Target, an adenylyltransferase/cytidyltransferase family protein from Burkholderiales: MKLSDWSRLGLAELRPIGYTSGVFDFFHLGHAHYLSVCKSYCTTLVVGVDVDELVTARKGTGKPVDSFPVRVESVCRHGAADFVIEMSLSNDEILQKLRPEIYFIPDNRSLSVERLDLLRHLSIELVVVPYTHGISSTLLTGVGRLP

Starting minibinder, 75 residues: MITKEEIQEILEKADNPLAALLLLLQVLEERGPTEEEIEEALDKIMERFGAFMSKRGKKKLKRIKKKFVEKVREQ

Structure prediction before any mutation:
């Protein structure tokens, strides 16, 4: 029996694996729609959620509105994601360890040349998902926080 | 055989339930896993990472556990 036969059996059932990351603060219909589109491409969707300290460093005092545990719970509760990862510091490390078949980004983001080269080296497909920035602030205010 | 302490050490190094699964399965494969060791390892993953799994994710891990147990019984 090959060394990895047991591991490969478990992993084969989970594939194709998709990965995406984000803040997911004040989880709303836009987040839910984005994750649902990601899920439609893969058997298993893994979602990285930024820790509070990273969000505060990027967005300033008062962010995030929801703490890391609340944001993780929101992502898990809405059901498109299968697993959540606490984002340590780098998507590159997660991509190398997880080796997903697909990496998703919203269409309002771009990747460095280094990240693109990493995806090519690891044979990870990049899928750019249209983000729901067209959802009006009135609609988001009317729906509010998803349960 | 793998001890509960060794399982705990591996789980503390893992960043997520999939990494934990891979690390534990590698160690168990090297040592020839028993049905009980597979149950313990996957139950510890569920315990450690439960807050990081959706209902669908938990069902996936339970299905994987069942398949590994069945594989050991067939040997």
């Amino acid at each position: 029996m090959k060394l990895s036969d047991w591991s490969r059996l478990g992993l084969a059932e989970l594939r194709p694996i998709g990965y995406t990351s984000g803040v997911f603060d004040f989880f709303h219909l836009g987040h839910a729609h984005y994750l649902s589109v990601c899920k439609s491409y893969c058997t298993t969707l893994v979602v990285g959620v930024d820790v509070d300290e990273l969000v505060t460093a990027r967005k300033g005092t008062g962010k995030p509105v929801d703490s890391f545990p609340v944001r993780v719970e929101s992502v898990c509760r809405h059901g498109a994601a299968d697993f959540v990862i606490e984002m340590s510091l780098s998507n590159d490390e997660i991509l190398q360890k997880l080796r997903p078949e697909i990496y998703f980004i919203p269409d309002n983001r771009s990747l460095s040349v280094e990240r693109l080269d990493l995806l090519r080296h690891l044979s990870i497909e990049l899928v750019v998902v249209p983000y729901t920035h067209g959802i009006s602030s009135t609609l988001l205010t009317g729906v509010g926080r998803l349960p | 055989m793998i001890t509960k302490e060794e399982i705990q050490e591996i789980l503390e190094k893992a960043d997520n339930p999939l990494a934990a699964l891979l690390l534990l399965l590698q160690v168990l494969e090297e040592r020839g896993p028993t049905e009980e060791e597979i149950e313990e390892a996957l139950d510890k993953i569920m315990e450690r990472f439960g807050a990081f799994m959706s209902k669908r994710g938990k069902k996936k891990l339970k299905r994987i556990k069942k398949k590994f147990v069945e594989k050991v019984r067939e040997q």

The site ran from a helical stretch of the target bearing W6, L11, E13 and L14, across a strand carrying F83, V84 and I85, to a loop at G79 to D82. All structures and binding effects here came from prediction, not laboratory tests. Each trial altered the working design, the best one so far. Residues are the binder's unless marked as the target's.

Trial 1 made L18D and E29R in helix 2, where L18 rested on target F83 and E29 on target L3, S4 and W6. Of the two designs, the working design was predicted to be the far better binder. The variant could not be placed reliably, perhaps because aspartate put a charge against a hydrophobic surface.

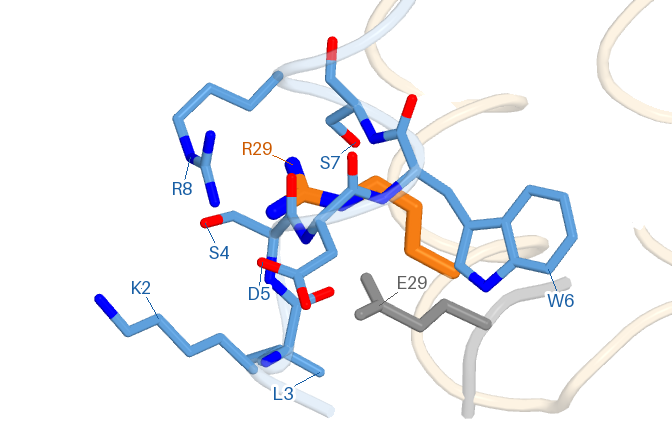
E29R, overlaid on the earlier pose near target S4 and W6, with the old side chain gray, the new one orange and target residues blue. Only one of the repeated predictions is pictured each time, with dashes for its possible hydrogen bonds; the description keeps to bonds found in a majority of the models.

Trial 2 made R56K and F68L in helix 4. R56 hydrogen-bonded to the backbone of target G79 and A80, and F68 covered target W6, L9 and G10. The variant brought no predicted gain or loss. K56 only grazed target D82 and L68 kept just target W6, so the lost contacts seemed dispensable here.

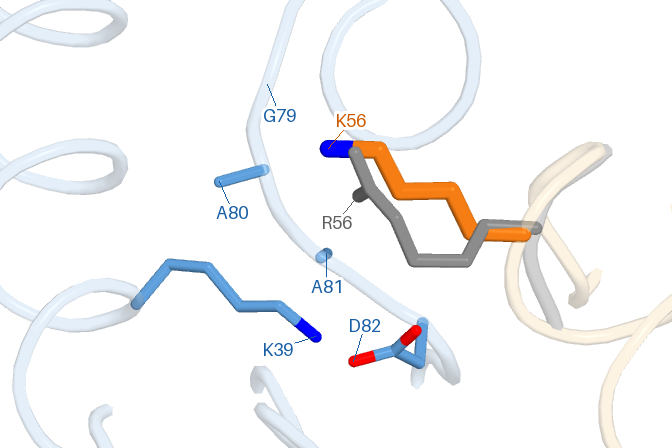
R56K beside target G79, A80 and D82.

Trial 3 made L22W, I64L and K67R. L22 touched target L11, I64 lay on target G10 and L14, and K67 formed a salt bridge with target E13. Predicted affinity stayed about the same. W22 and R67 preserved those interactions and L64 traded target L14 for E13, leaving the chemistry similar.

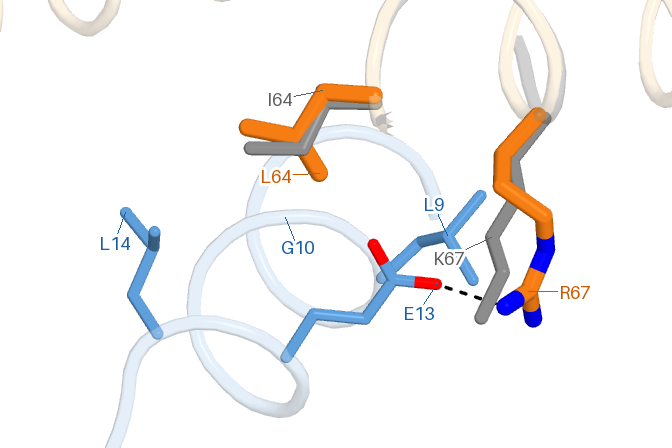
I64L and K67R near target G10, E13 and L14.

Trial 4 made R56F, R63N and I64Y, replacing the arginine at the target's loop, another paired with target E13, and the isoleucine over target L14. The working design was the better predicted binder. Y64 met target L11 and L14, but F56 made no hydrogen bonds and N63 no salt bridge. Losing both polar attachments may have been the cost.

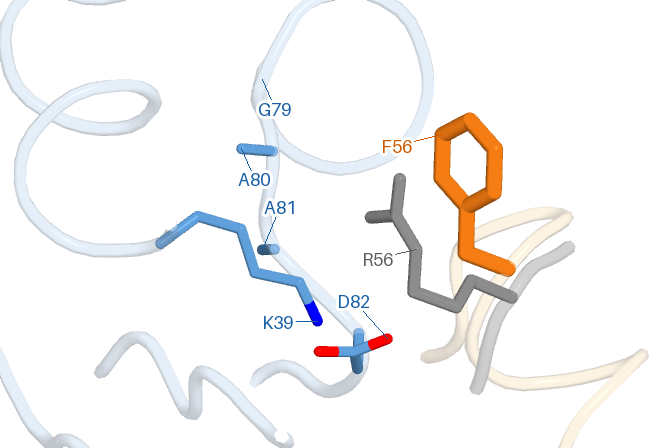
R56F beside target G79, A80 and D82.

Trial 5 made F52I and R56T. Loop residue F52 touched target F68, V72 and V84 and shared a backbone hydrogen bond with the last, while R56 held the target's loop. The variant was dropped, with far weaker predicted binding. I52 kept the backbone bond but otherwise met only target V72, and T56 bonded to target D82 instead. Both side chains branch at the beta carbon, which may have fitted poorly here.

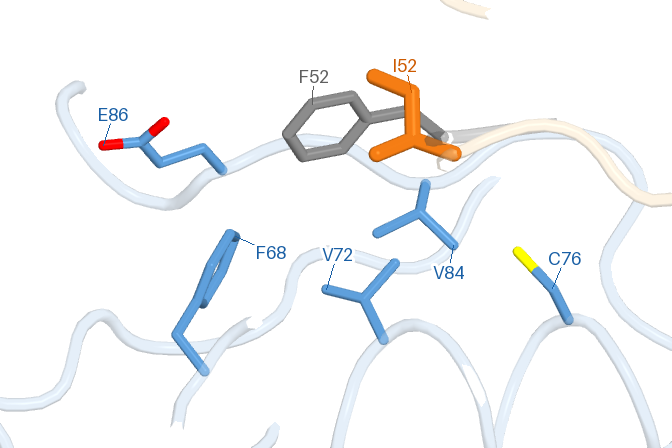
F52I near target F68, V72 and V84.

Trial 6 made D15R and L25M. Loop residue D15 skimmed target K97, and L25 in helix 2 just reached target W6 and S7. Predicted affinity went up, and both substitutions entered the working design. R15 formed a salt bridge with target E86, and flexible M25 settled against target W6 and S7. Either could have supplied the gain.

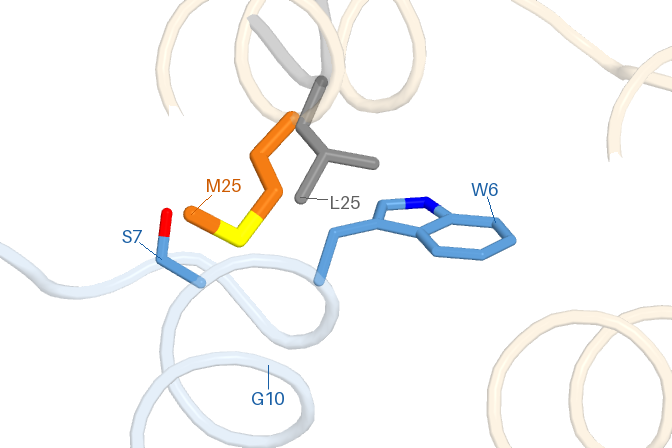
L25M beside target W6, S7 and G10.

Trial 7 made L18I and F52M. L18 now touched target V46 and F83, and F52 still lay against target F68, V72 and V84. Neither design was the better predicted binder. I18 met target F83 and L98, while M52 kept the backbone bond and lay along target V84 and I85. One set of hydrophobic contacts had apparently replaced another.

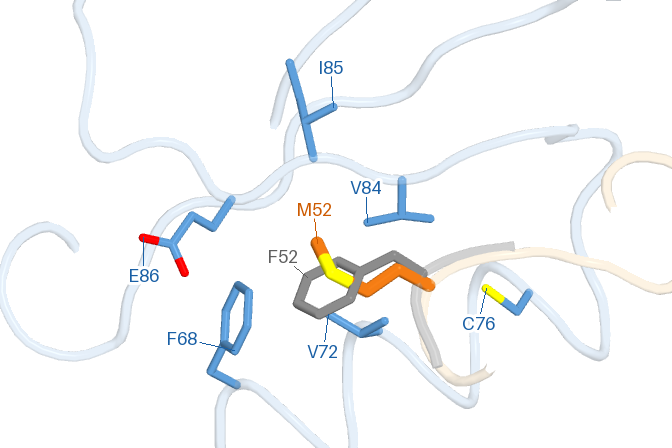
F52M near target V72, V84 and I85.

Trial 8 made L18F, M53W and I64Y. L18 and M53 both touched target F83, and I64 lay over target G10, E13 and L14. Predicted to bind far worse, the variant was dropped. No dependable binding geometry emerged, possibly because the larger aromatic side chains crowded the interface.

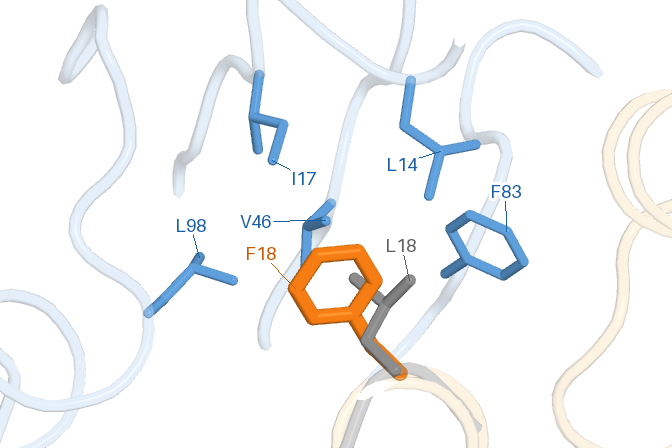
L18F among target L14, V46, F83 and L98.

Trial 9 made E29P and K67L. E29 touched target S4, while K67 lay on target L9 and paired with target E13. Predicted affinity rose, and both were carried forward. P29 reached target W6 as well as S4, L67 stayed against target L9 and E13 without the salt bridge, and M25 gained target G10 and L11. Nonpolar side chains plausibly suited this helical face.

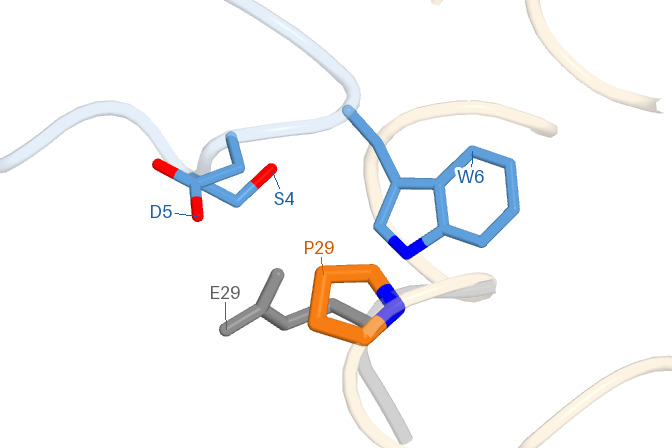
E29P near target S4, D5 and W6.

Trial 10 made L22A, P33E and L67V. L22 brushed target L11, loop residue P33 rested on target W6, and L67 touched target L9 and E13. The prediction favored the working design. A22 and E33 made no lasting contact and V67 hardly reached target E13, suggesting that nonpolar cover had been lost.

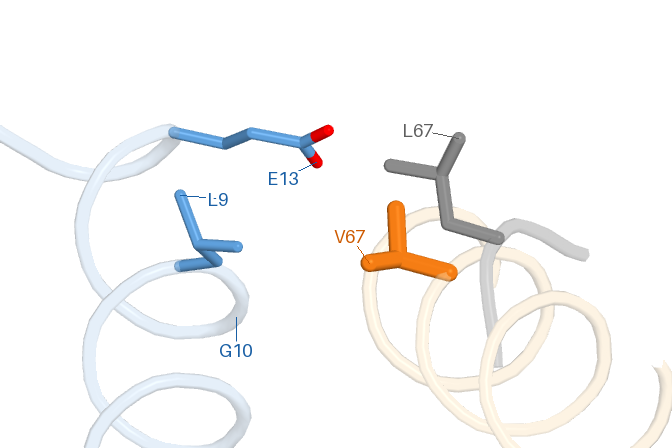
L67V near target L9, G10 and E13.

Trial 11 made L21I, R63Y and F68K. L21 grazed target L14, R63 paired with target E13, and F68 covered target W6, L9 and G10. The variant was discarded for far weaker predicted binding. I21 and K68 lost contact, and Y63 gave up the salt bridge. Since leucine had been tolerated at 68, a charge beside target W6 was a likely contributor.

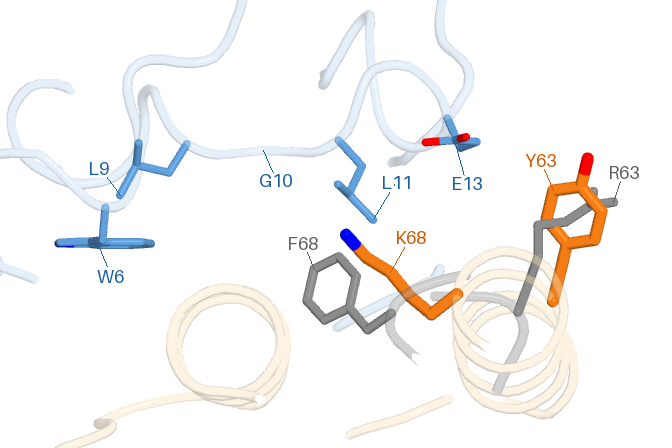
F68K and R63Y near target W6, L9 and E13.

Trial 12 made F52I, S54H and I64L. F52 bonded to target V84, S54 hydrogen-bonded to the backbone of target A81 and D82, and I64 touched target E13 and L14. Predicted affinity fell sharply, and the variant's placement was uncertain. I64L had been tolerated in trial 3, so suspicion fell on isoleucine at 52 and on histidine crowding the small serine's position.

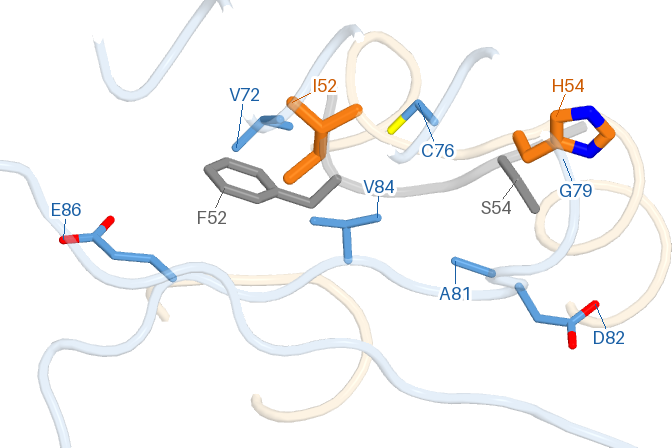
F52I and S54H near target A81, D82 and V84.

Trial 13 made A51W and F52M. A51 lightly touched target V72 and C76, next to F52 on target F68, V72 and V84. Neither design came out ahead in predicted binding. W51 spread over target F68, P69 and V72, and M52 kept the backbone bond. The added contacts did not explain the flat result.

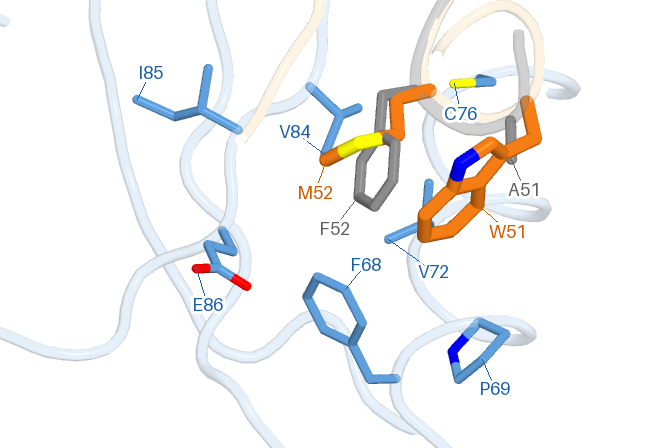
F52M and A51W near target F68, P69, V72 and V84.

Trial 14 made R15P and K60H. R15 now only skimmed target S88 and L89. K60 bonded to the backbone of target T43 and touched target T44 and D82, near the like charge of target K39. The variant was dropped, as it was predicted to bind worse. P15 made no contact, while H60 kept its bond and added another to target E13. These contacts left the decline unexplained, though proline may have strained the loop.

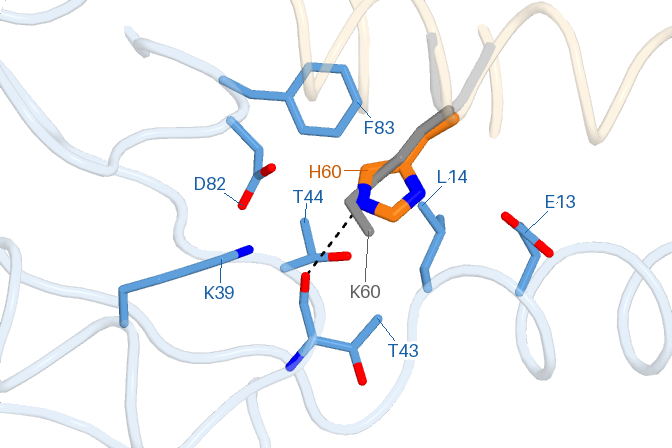
K60H among target E13, T43, D82 and F83.

Trial 15 made L18I, F52L and L61V. L18 now touched target L98, F52 lay against target F68, V72 and V84, and L61 rested on target F83. Predicted affinity went up, and all three were kept. I18 nestled among target L14, V46, F83, I85 and L98, L52 kept its contact and backbone bond with target V84, and V61 stayed on target F83. The fit of I18 may have helped, but L18I had brought no gain alongside F52M, so it could not take sole credit.

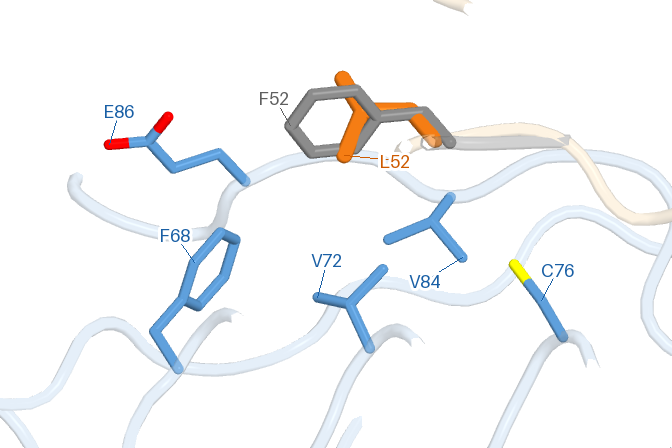
F52L near target F68, V72 and V84.

Trial 16 made N16D and A51W, where N16 touched target I85 and A51 brushed target V72 and C76. The two designs were predicted to bind about equally. D16 stayed on target I85 and W51 covered target F68 and V72, a patch that seemed to offer little reward.

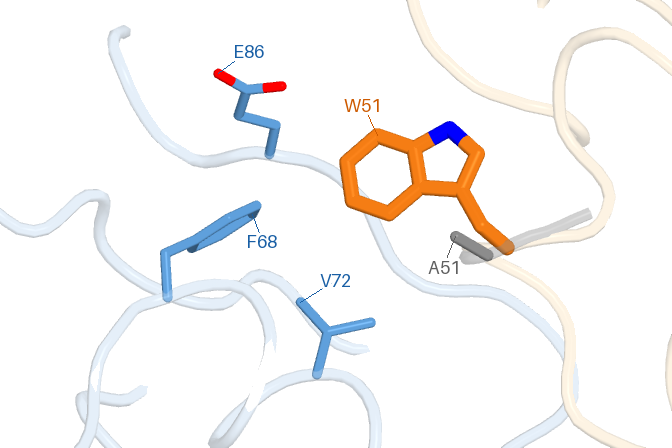
A51W near target F68 and V72.

Trial 17 made M25I and R56I. M25 lay across target G10, L11 and L14, and R56 bonded to the backbone of target G79 and A80 and paired with target D82. The variant was dropped, its predicted binding far worse and its position unresolved. Isoleucine lacks both methionine's reach and arginine's hydrogen bonding, and either loss could have mattered.

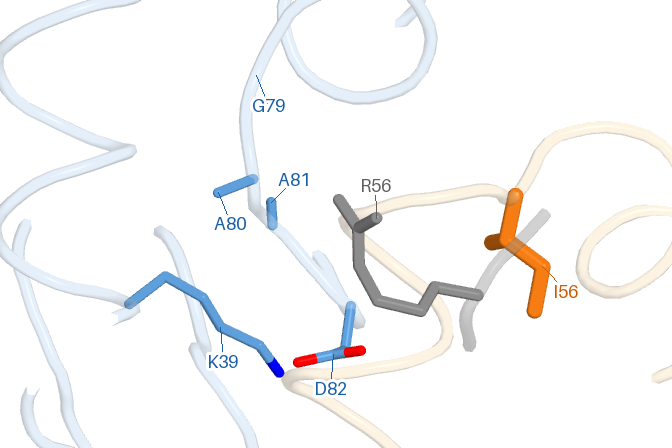
R56I, overlaid on the earlier pose near target G79, A80 and D82.

Trial 18 made K44A, A51W and V61L. K44 in helix 3 stood clear of the target, A51 grazed target V72 and C76, and V61 touched target F83. Predicted affinity was essentially unchanged. W51 again covered target F68 and V72, while A44 and L61 made no steady contact, suggesting that these positions contributed little.

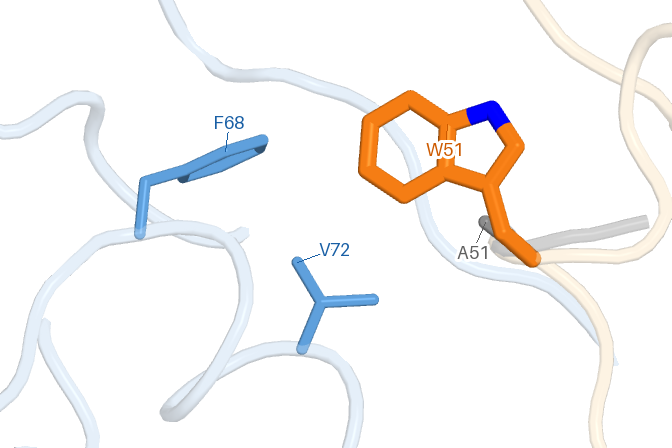
A51W beside target F68 and V72.

The best design came from trial 15 and carried D15R, L18I, L25M, E29P, F52L, L61V and K67L. Its interface was modelled with confidence, and it was predicted to bind far better than the start.

Final sequence: MITKEEIQEILEKARNPIAALLLLMQVLPERGPTEEEIEEALDKIMERFGALMSKRGKKKVKRIKKLFVEKVREQ

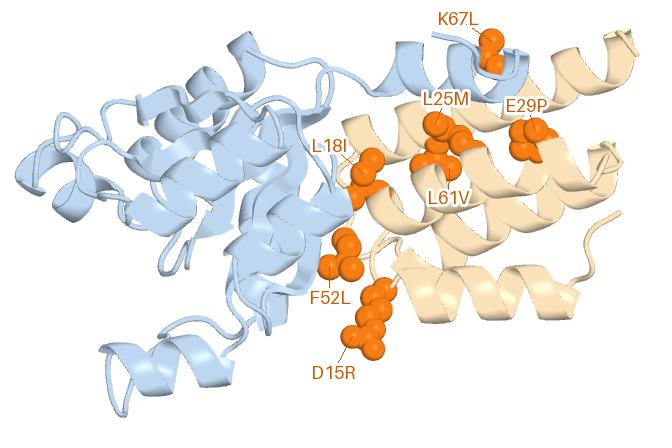
The final complex, with the target pale blue, the binder pale orange and side chains that differ from the start as orange spheres.

The predictions favored a hydrophobic center, with isoleucine or leucine at 18 by target F83 and flexible methionine at 25 on the target's helix. Around target W6 they favored nonpolar residues: proline at 29 and 33, and phenylalanine or leucine at 68. Leucine at 67 served without a salt bridge. The loop at 52 to 54 held the target's backbone, with leucine, methionine or phenylalanine at 52 and a small serine at 54. Position 56 suited a long, positive side chain near target D82, and R63 paired with target E13.

Because substitutions came in groups, the warnings are inferences. Designs were predicted to bind worse with aspartate or phenylalanine at 18, isoleucine at 52, uncharged residues at 56 or 63, tyrosine at 64, or a newly introduced charge beside target W6. Tryptophan at 51 added contact but never came with a predicted gain.